A lysine at the start of a helix stands out in the binding site of this target, an Sm domain-containing protein from Saccharomycetaceae: all three heavy-chain CDR loops of the starting antibody Fv meet there. Every structure and binding outcome below comes from computation, not experiment.

Target: MMENAVCLKLNDFIGCTLYVSLEKERSLQGTLVAIDAQCNLLLDHVYERTIIPTTTGNKKNDRSLGLVSVPKSSIKSIELKKARLNELTRLKQELLNDIV

Starting design: VH: QVQLVESGGGVVRPGRSLRLSCAASGFTFSDFSMNWVRQAPGKGLEWVAYIDNNGKSKYYRDSVKGRFTISRDDSKNTLYLQMNSLRTEDTAVYYCARAKVHVSFGGSASEVIDVWGLGTTVTVSS VL: DIVMTQSPLSLSVTPGEPASISCRSSQSVVNSNGLTYLDWYLQKPGHSPQLLIYLASNRASGVPDRFSGSGSGTEYTLKISRVEAEDVGVYYCMQTLEYPDTFGQGTKLEIK

Backbone model:
């Protein structure tokens, strides 16, 4: 059970580092800078990892991509660190208290 | 390779104490919330306790409140369950379980148990 | 506490045939944020549990697409479109909306 009283929306994650899993064993790490109406993500400072099978095992292929647009249809999952979720929840609670 | 390995189980008499440990490897332990889940012989799963990644939020099922303490030592990548005043109904396999944070396209986030340990057996009998 | 009730408690299925497991909660497990706090686990014989479906309908990493979850409010279903021998074990639903987190009693799936 999560004891978060504050409801977070996808836009609340702008500025957060996200860990995005893609099809075919690809993954991205990047900072969310924008979301469009179809929930496609714009990530900056993107680091991509691809796993390439070889005869002796799986080889990591890591790339720095800069700014990347990620289609919603390519996304298997979106994750973030718990410490970051804790921070976002606290900040949104403080913002709502100040408005009210 | 993400892995959770529990230890510290054994056979004890009612009223005694045990301390379970769960060694974590293959991931940054301090980034994750952790759970203990138990399973009595021939029975189903029963959630026992939760601790968040910073150790400040802890929750317990009612039947163990005041007797069990969940804790973590991030420098050792280890989760603990201190079990005091053990009762025969505490007999079970105890699993350590990691929770990840999932973000949905609906805009919310939640924790989901995604990795379970191997389990350690606790038997409380006279 | 939210009570989770599974049916059936035991299920025998011919390989290649579909299977369906129901989970009923004593109150809604849908939060005001729209998330459904209902997960499914499989415990294969002699093994620890593994995540199959989270938040009602999302398949966990490595879970074949023959597994699907659905439902709303208090009624949830796990479906296997074509049962395979590796699918045998005990299936559990779990709610995580409020403490204490609670599991269903389990549904044992066997091959005929």
């Amino acid at each position: 059970m999560m004891e978060n009283a504050v409801c977070l929306k996808l836009n609340d994650f702008i500025g957060c580092t996200l860990y995005v899993s893609l099809e075919k064993e690809r993954s991205l790490q990047g900072t969310l800078v924008a979301i469009d109406a179809q929930c496609n993500l714009l990530l900056d400072h993107v680091y991509e990892r691809t796993i390439i099978p070889t005869t002796t095992g799986n080889k990591k292929n890591d790339r720095s991509l800069g700014l990347v647009s990620v289609p919603k249809s390519s996304i298997k999952s979106i994750e973030l660190k718990k410490a970051r979720l804790n921070e976002l929840t606290r900040l949104k609670q403080e913002l709502l208290n100040d408005i009210v | 390779q993400v892995q959770l390995v529990e230890s510290g189980g054994g056979v004890v008499r009612p009223g005694r104490s045990l301390r379970l440990s769960c060694a974590a490897s293959g991931f940054t332990f301090s980034d994750f919330s952790m759970n203990w889940v138990r399973q009595a012989p021939g029975k189903g799963l029963e959630w026992v306790a939760y601790i968040d990644n910073n150790g400040k939020s802890k929750y317990y099922r009612d039947s163990v409140k005041g007797r069990f303490t969940i804790s973590r030592d991030d420098s050792k990548n280890t989760l603990y369950l201190q079990m005091n005043s053990l009762r025969t109904e505490d007999t079970a396999v105890y699993y350590c379980a990691r929770a990840k944070v999932h973000v949905s396209f609906g805009g919310s986030a939640s924790e989901v148990i995604d990795v379970w340990g191997l389990g350690t057996t606790v038997t409380v009998s006279s | 506490d939210i009570v989770m009730t599974q049916s059936p408690l035991s299920l025998s299925v011919t390989p290649g045939e579909p299977a369906s497991i129901s989970c009923r909660s004593s109150q809604s497990v849908v939060n005001s944020n729209g998330l459904t706090y209902l997960d499914w686990y499989l415990q294969k014989p002699g093994h620890s549990p593994q995540l199959l479906i989270y938040l009602a309908s999302n398949r966990a990493s490595g879970v074949p697409d023959r597994f699907s979850g659905s439902g709303s409010g208090t009624e949830y279903t796990l479906k296997i479109s074509r049962v395979e021998a590796e699918d045998v074990g005990v299936y559990y639903c779990m709610q995580t909306l409020e403490y204490p987190d609670t599991f269903g009693q389990g549904t044992k799936l066997e091959i005929k």

Numbering runs sequentially along each chain, not by an antibody scheme. The lysine is target Lys82, contacted by heavy-chain Asp31, Asn53, Val101 and Glu111. Each mutant is built on the running best, initially the starting design, and compared with it.

## Mutant 1

Consider heavy-chain G106S. Does it raise, lower or preserve predicted binding?

Result: It raises it. Gly106 in CDR-H3 has no consistent target contact, whereas serine brushes target Leu8, Lys9 and Leu10. Such light contact explains little, though serine may also restrain the loop. G106S is carried forward.

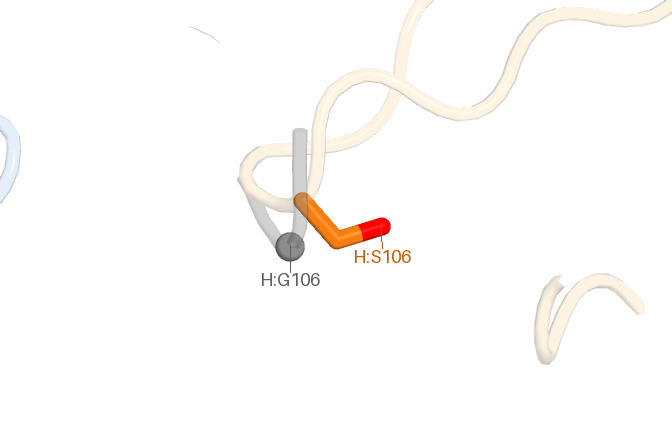
Heavy-chain G106S, with the old side chain gray and the new orange; target residues, blue in close-ups, are too distant to appear here. In every panel, a dashed line is a polar contact in that particular model; the discussion ignores those that don't recur across predictions.

## Mutant 2

If heavy-chain D31W were made, would you expect a stronger or weaker binder?

Result: Much weaker, by prediction. Asp31 in CDR-H1 forms a salt bridge with target Lys81 and a backbone hydrogen bond with Lys82. With tryptophan, no reliable binding arrangement emerges. Lost charge, added bulk or both could be responsible.

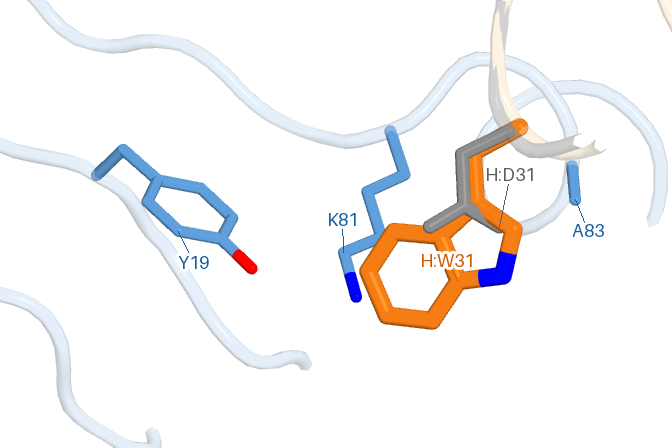
Heavy-chain D31W, overlaid on the earlier pose beside target Tyr19, Lys81 and Ala83.

## Mutant 3

Is predicted binding preserved, improved or reduced following heavy-chain V103I/E111W?

Result: Greatly reduced. In CDR-H3, Val103 rests against target Phe13 and Ile78, while Glu111 pairs with target Lys82. The mutant cannot be placed with confidence. Losing that salt bridge is a plausible cause, as is crowding by isoleucine, but neither substitution is tested alone.

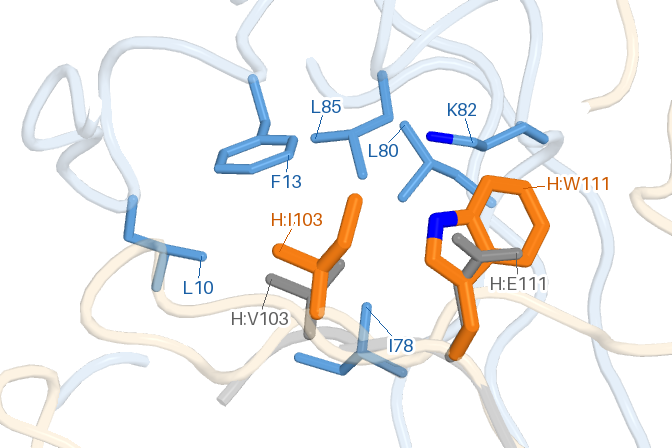
Heavy-chain V103I/E111W, overlaid on the earlier pose near target Phe13, Ile78 and Lys82.

## Mutant 4

Does heavy-chain S104L strengthen or weaken the modelled complex?

Result: It weakens it. Serine and leucine at this CDR-H3 position both merely graze target Leu10. The larger hydrophobic side chain gains no packing, and the contacts do not explain the decline.

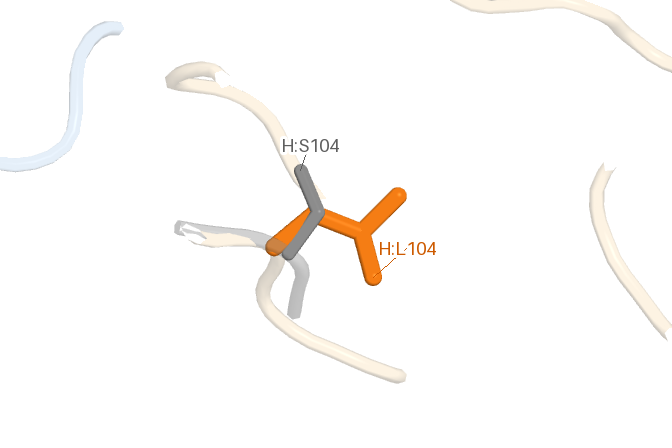
Heavy-chain S104L, with no target residue near enough to draw.

## Mutant 5

Does heavy-chain N53S compromise predicted binding?

Result: Yes, severely. Asn53 in CDR-H2 lies against target Lys82 and hydrogen-bonds to target Asn86. With serine, the antibody's placement becomes uncertain. Serine is also polar, but is probably too short to reproduce the amide's contacts.

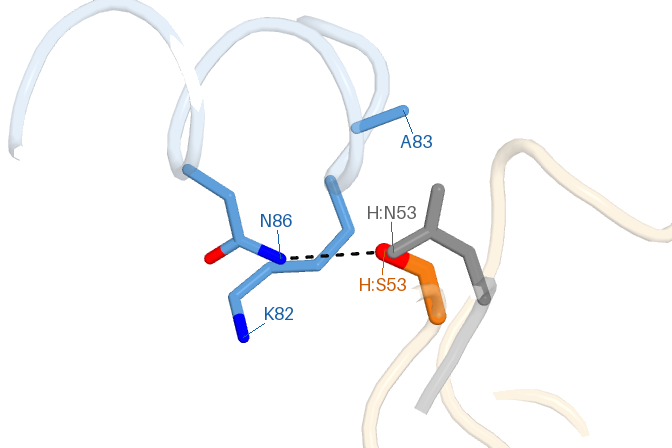
Heavy-chain N53S beside target Lys82, Ala83 and Asn86.

## Mutant 6

Consider heavy-chain D31Q. Does computed binding rise, fall or hold?

Result: It falls sharply, and no dependable pose is found. Glutamine can form hydrogen bonds but cannot replace aspartate's salt bridge to target Lys81. Since it is much smaller than tryptophan, the missing charge looks like the shared problem.

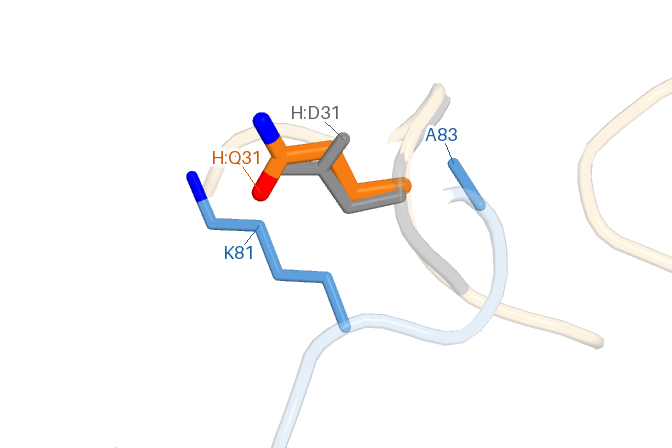
Heavy-chain D31Q, overlaid on the earlier pose beside target Lys81 and Ala83.

## Mutant 7

Would heavy-chain F105P give a stronger or weaker binder?

Result: A weaker one is predicted. Phe105 in CDR-H3 nestles among target Cys39, Lys72, Ile75 and Ile78. Proline keeps no regular contact, and the antibody binds in a different pose. Its small ring probably leaves this patch unfilled and may distort the loop.

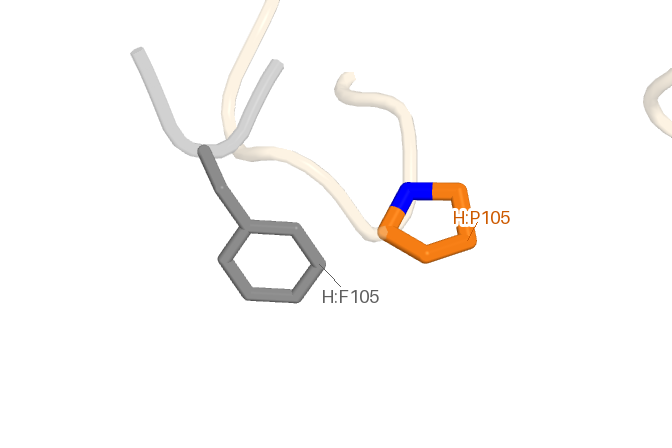
Heavy-chain F105P, with the old binder overlaid on the new pose and no target residue within drawing range.

## Mutant 8

Following heavy-chain F105W, is modelled binding preserved, improved or reduced?

Result: Reduced. Tryptophan meets the same target residues as phenylalanine, Cys39, Lys72, Ile75 and Ile78, so the contacts alone give no reason. Together with proline, it suggests a patch that fits a phenyl ring better than something smaller or larger.

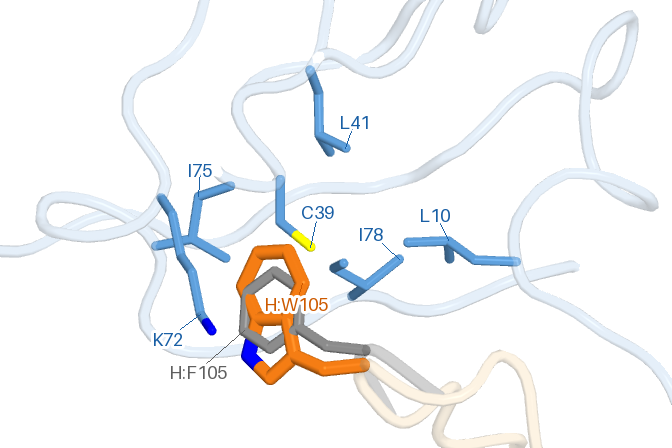
Heavy-chain F105W among target Cys39, Lys72, Ile75 and Ile78.

## Mutant 9

Does heavy-chain N53Q strengthen or weaken the predicted complex?

Result: It weakens it. The pose changes, and asparagine's contacts with target Lys82 and Asn86 give way to a backbone hydrogen bond with Lys81. Glutamine keeps the amide but holds it one carbon farther out, so exact reach seems to matter.

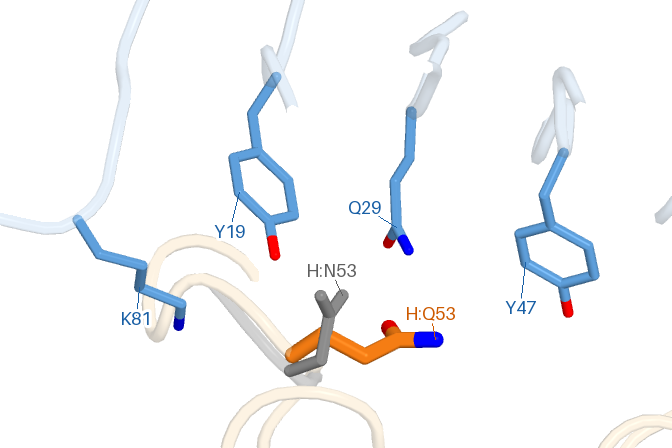
Heavy-chain N53Q near target Tyr19, Gln29, Tyr47 and Lys81, with the old binder overlaid on the new pose.

## Mutant 10

Is binding compromised by heavy-chain A109P?

Result: No, it is predicted to strengthen. Ala109 in CDR-H3 sits against target Leu85; proline keeps that contact and also reaches target Leu8. Its nonpolar ring suits the leucines and may stiffen the loop. A109P joins G106S in the running best.

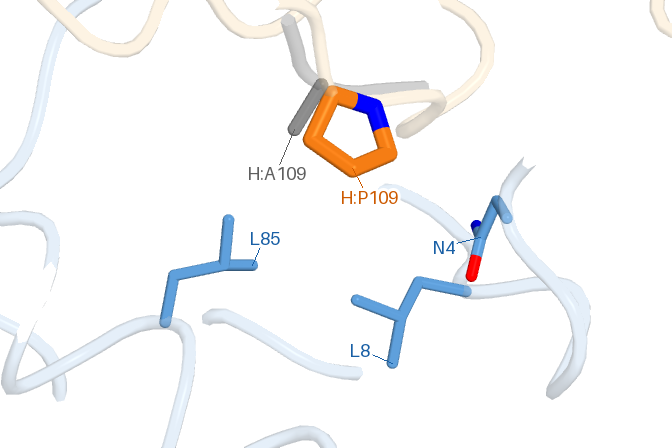
Heavy-chain A109P with target Asn4, Leu8 and Leu85.

## Mutant 11

Consider heavy-chain S106Y/light-chain S32K. Does the pair raise, lower or preserve predicted binding?

Result: It lowers it greatly, and the pose shifts. Tyrosine loses serine's faint contacts with target Leu8, Lys9 and Leu10. In CDR-L1, lysine skims target Glu3, where serine had no lasting contact. The opposite charges apparently offer too little, but neither substitution can be singled out.

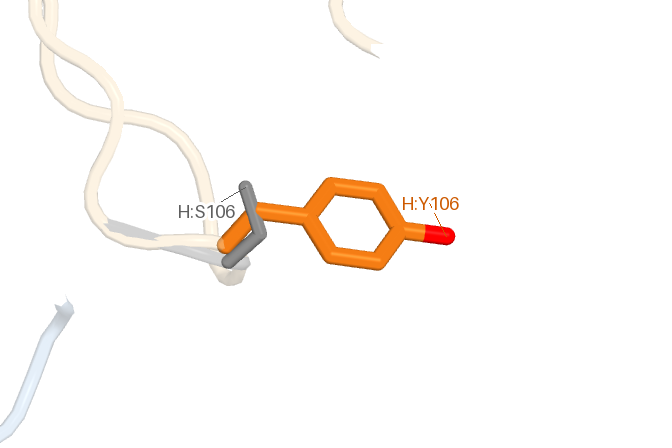
Heavy-chain S106Y, with no target residue close enough to show.

## Mutant 12

If heavy-chain N53S were made again, now alongside heavy-chain Pro109, would the binder be stronger or weaker?

Result: Much weaker in the model, again without a trustworthy pose. The CDR-H3 proline apparently cannot compensate for removing the asparagine that meets target Lys82 and Asn86.

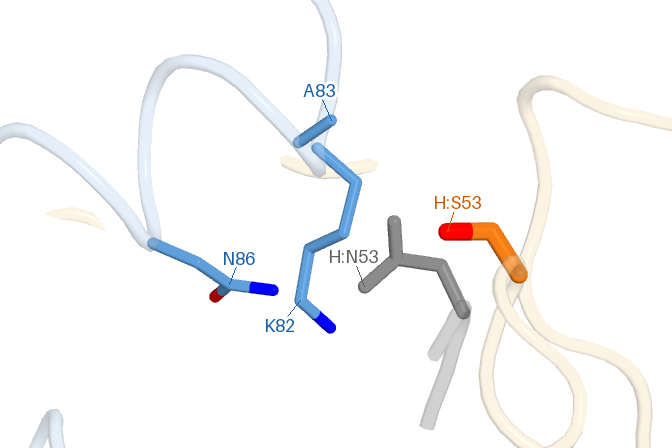
Heavy-chain N53S near target Lys82, Ala83 and Asn86.

## Mutant 13

Is computed binding preserved, improved or reduced following heavy-chain H102Y?

Result: Roughly preserved. His102 in CDR-H3 lightly touches target Ser77 and Ile78. Tyrosine lies more firmly against target Ser77 and Glu79, and heavy-chain Val103 gains contact with target Leu80. The extra packing brings no clear benefit, so histidine stays.

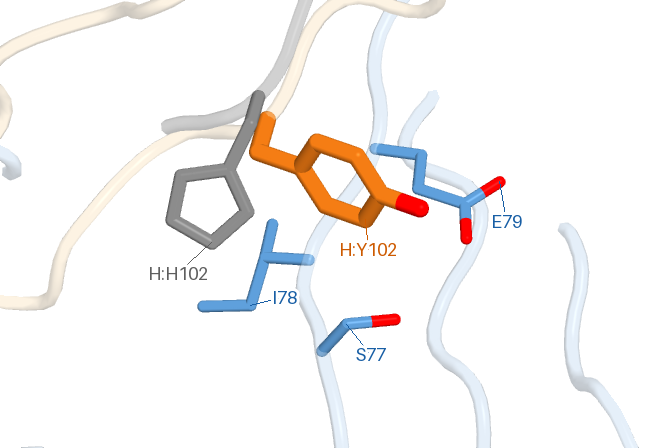
Heavy-chain H102Y beside target Ser77, Ile78 and Glu79.

## Mutant 14

Does heavy-chain D31Y strengthen or weaken the modelled complex?

Result: It weakens it greatly. In a different pose, tyrosine still leans on target Lys81, but the salt bridge and the backbone hydrogen bond to target Lys82 are gone. As with tryptophan and glutamine, the loss of negative charge is the likely cause.

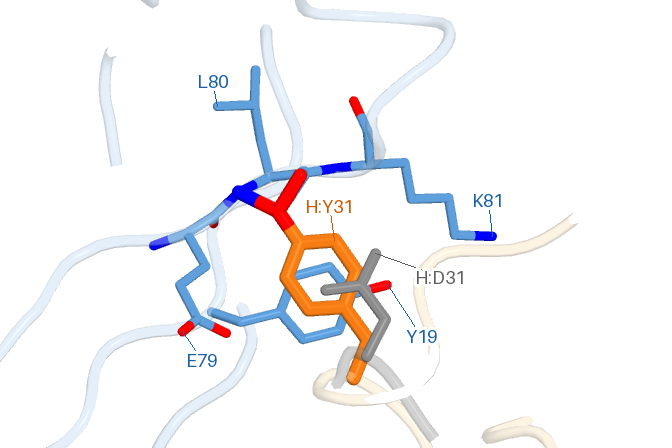
Heavy-chain D31Y near target Tyr19, Glu79, Leu80 and Lys81, with the old binder overlaid on the new pose.

## Mutant 15

Does heavy-chain N53Y/light-chain Y54S compromise predicted binding?

Result: Yes, severely, and no convincing pose remains. The pair removes the heavy-chain amide that bonds to target Asn86 and a light-chain framework tyrosine that grazes target Lys76 and Ser77. Earlier mutants make N53Y the likelier cause, though Y54S may contribute.

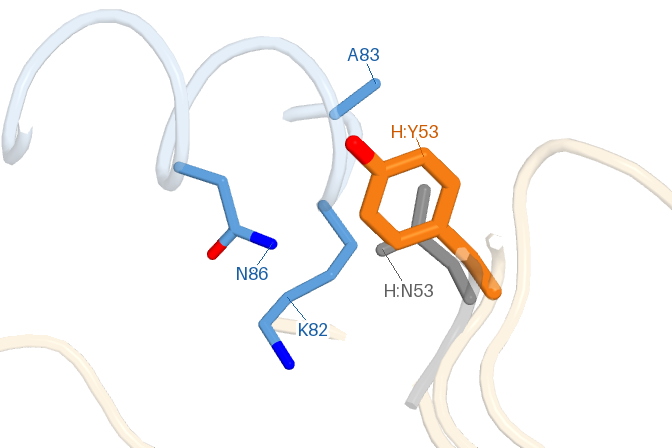
Heavy-chain N53Y beside target Lys82, Ala83 and Asn86.

## Mutant 16

Consider light-chain Y99W/D101P. Does predicted binding rise, fall or hold?

Result: It rises. In CDR-L3, Tyr99 contacts target Met1, while tryptophan covers both Met1 and Met2. Light-chain Asp101 only brushes Met1, whereas proline settles against Met2. More nonpolar surface plausibly suits these methionines, although the credit cannot be divided. Both substitutions enter the running best.

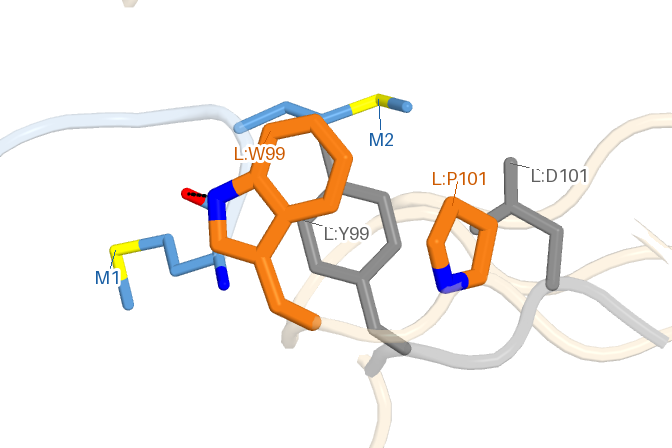
Light-chain Y99W/D101P with target Met1 and Met2.

## Mutant 17

Would heavy-chain S108T make a stronger or weaker binder?

Result: Neither; predicted binding is comparable. Ser108 in CDR-H3 skims target Leu8, and threonine adds only a glancing contact with target Asn4. Its extra methyl group seems to bury little, and serine is retained.

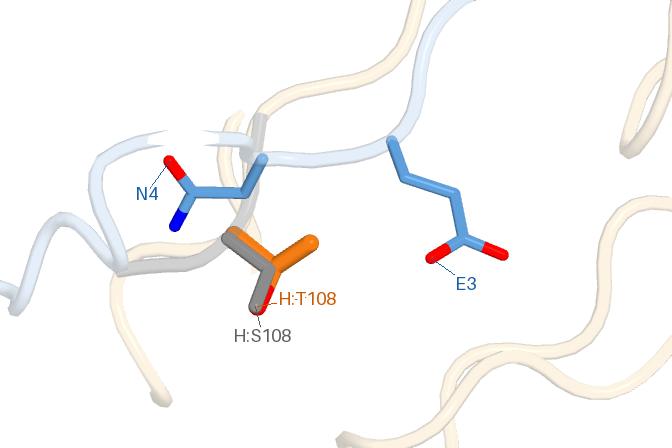
Heavy-chain S108T near target Glu3 and Asn4.

## Mutant 18

Is modelled binding preserved, improved or reduced following heavy-chain G107L/light-chain S61A?

Result: Greatly reduced. Gly107 in CDR-H3 lightly touches target Leu8, Lys9, Leu10 and Phe13; leucine grazes only Leu8. In CDR-L2, alanine loses serine's faint contact with target Lys76. New packing of heavy-chain Val103 against target Ile78, and of heavy-chain Glu111 against target Met1, does not compensate. The loop may need glycine's small size or flexibility, but the pair leaves this unresolved.

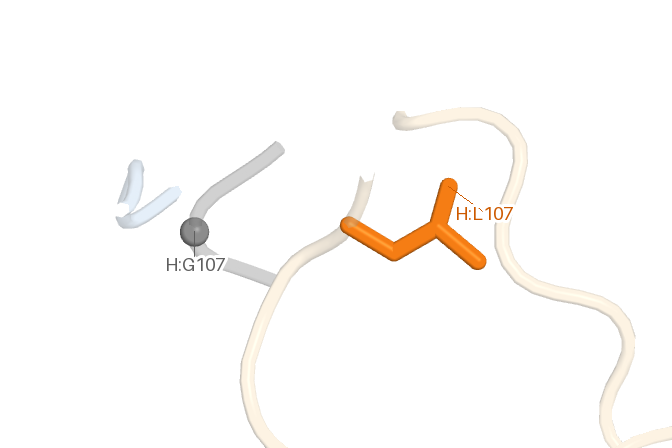
Heavy-chain G107L, with the old binder overlaid on the new pose and no target residue near enough to draw.

## The design and its target

The overall best is mutant 16, carrying heavy-chain G106S/A109P and light-chain Y99W/D101P. It is predicted to bind far better than the starting design, with a confidently modelled interface.

Final design: VH: QVQLVESGGGVVRPGRSLRLSCAASGFTFSDFSMNWVRQAPGKGLEWVAYIDNNGKSKYYRDSVKGRFTISRDDSKNTLYLQMNSLRTEDTAVYYCARAKVHVSFSGSPSEVIDVWGLGTTVTVSS VL: DIVMTQSPLSLSVTPGEPASISCRSSQSVVNSNGLTYLDWYLQKPGHSPQLLIYLASNRASGVPDRFSGSGSGTEYTLKISRVEAEDVGVYYCMQTLEWPPTFGQGTKLEIK

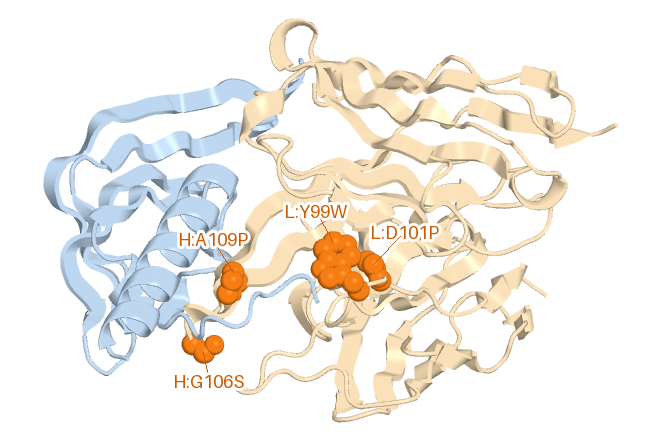
The whole final complex, with the target pale blue, the binder pale orange and side chains that differ from the start as orange spheres.

The predictions favor precisely matched polar groups around the target's Lys81 and Lys82. Heavy-chain Asp31 supplies negative charge for Lys81, and heavy-chain Asn53 a short amide for target Asn86. Heavy-chain Glu111 and Lys100 form salt bridges with target Lys82 and Glu79 respectively, though neither is varied alone.

They also favor well-fitted nonpolar side chains in heavy-chain CDR-H3: Phe105 against target Cys39, Lys72, Ile75 and Ile78, and Pro109 against target Leu8 and Leu85. Heavy-chain Val101 and Val103 add packing and bond to the target's backbone, and serine is preferred to glycine at heavy-chain position 106. Light-chain Trp99 and Pro101 are favored as a pair over the target's N-terminal methionines.

The same predictions argue against neutral residues at heavy-chain position 31, a shorter or longer side chain at 53, and proline or tryptophan at 105. Bulk at lightly touching heavy-chain positions is disfavored at 104, and possibly at 106 and 107, where the evidence comes only from paired substitutions.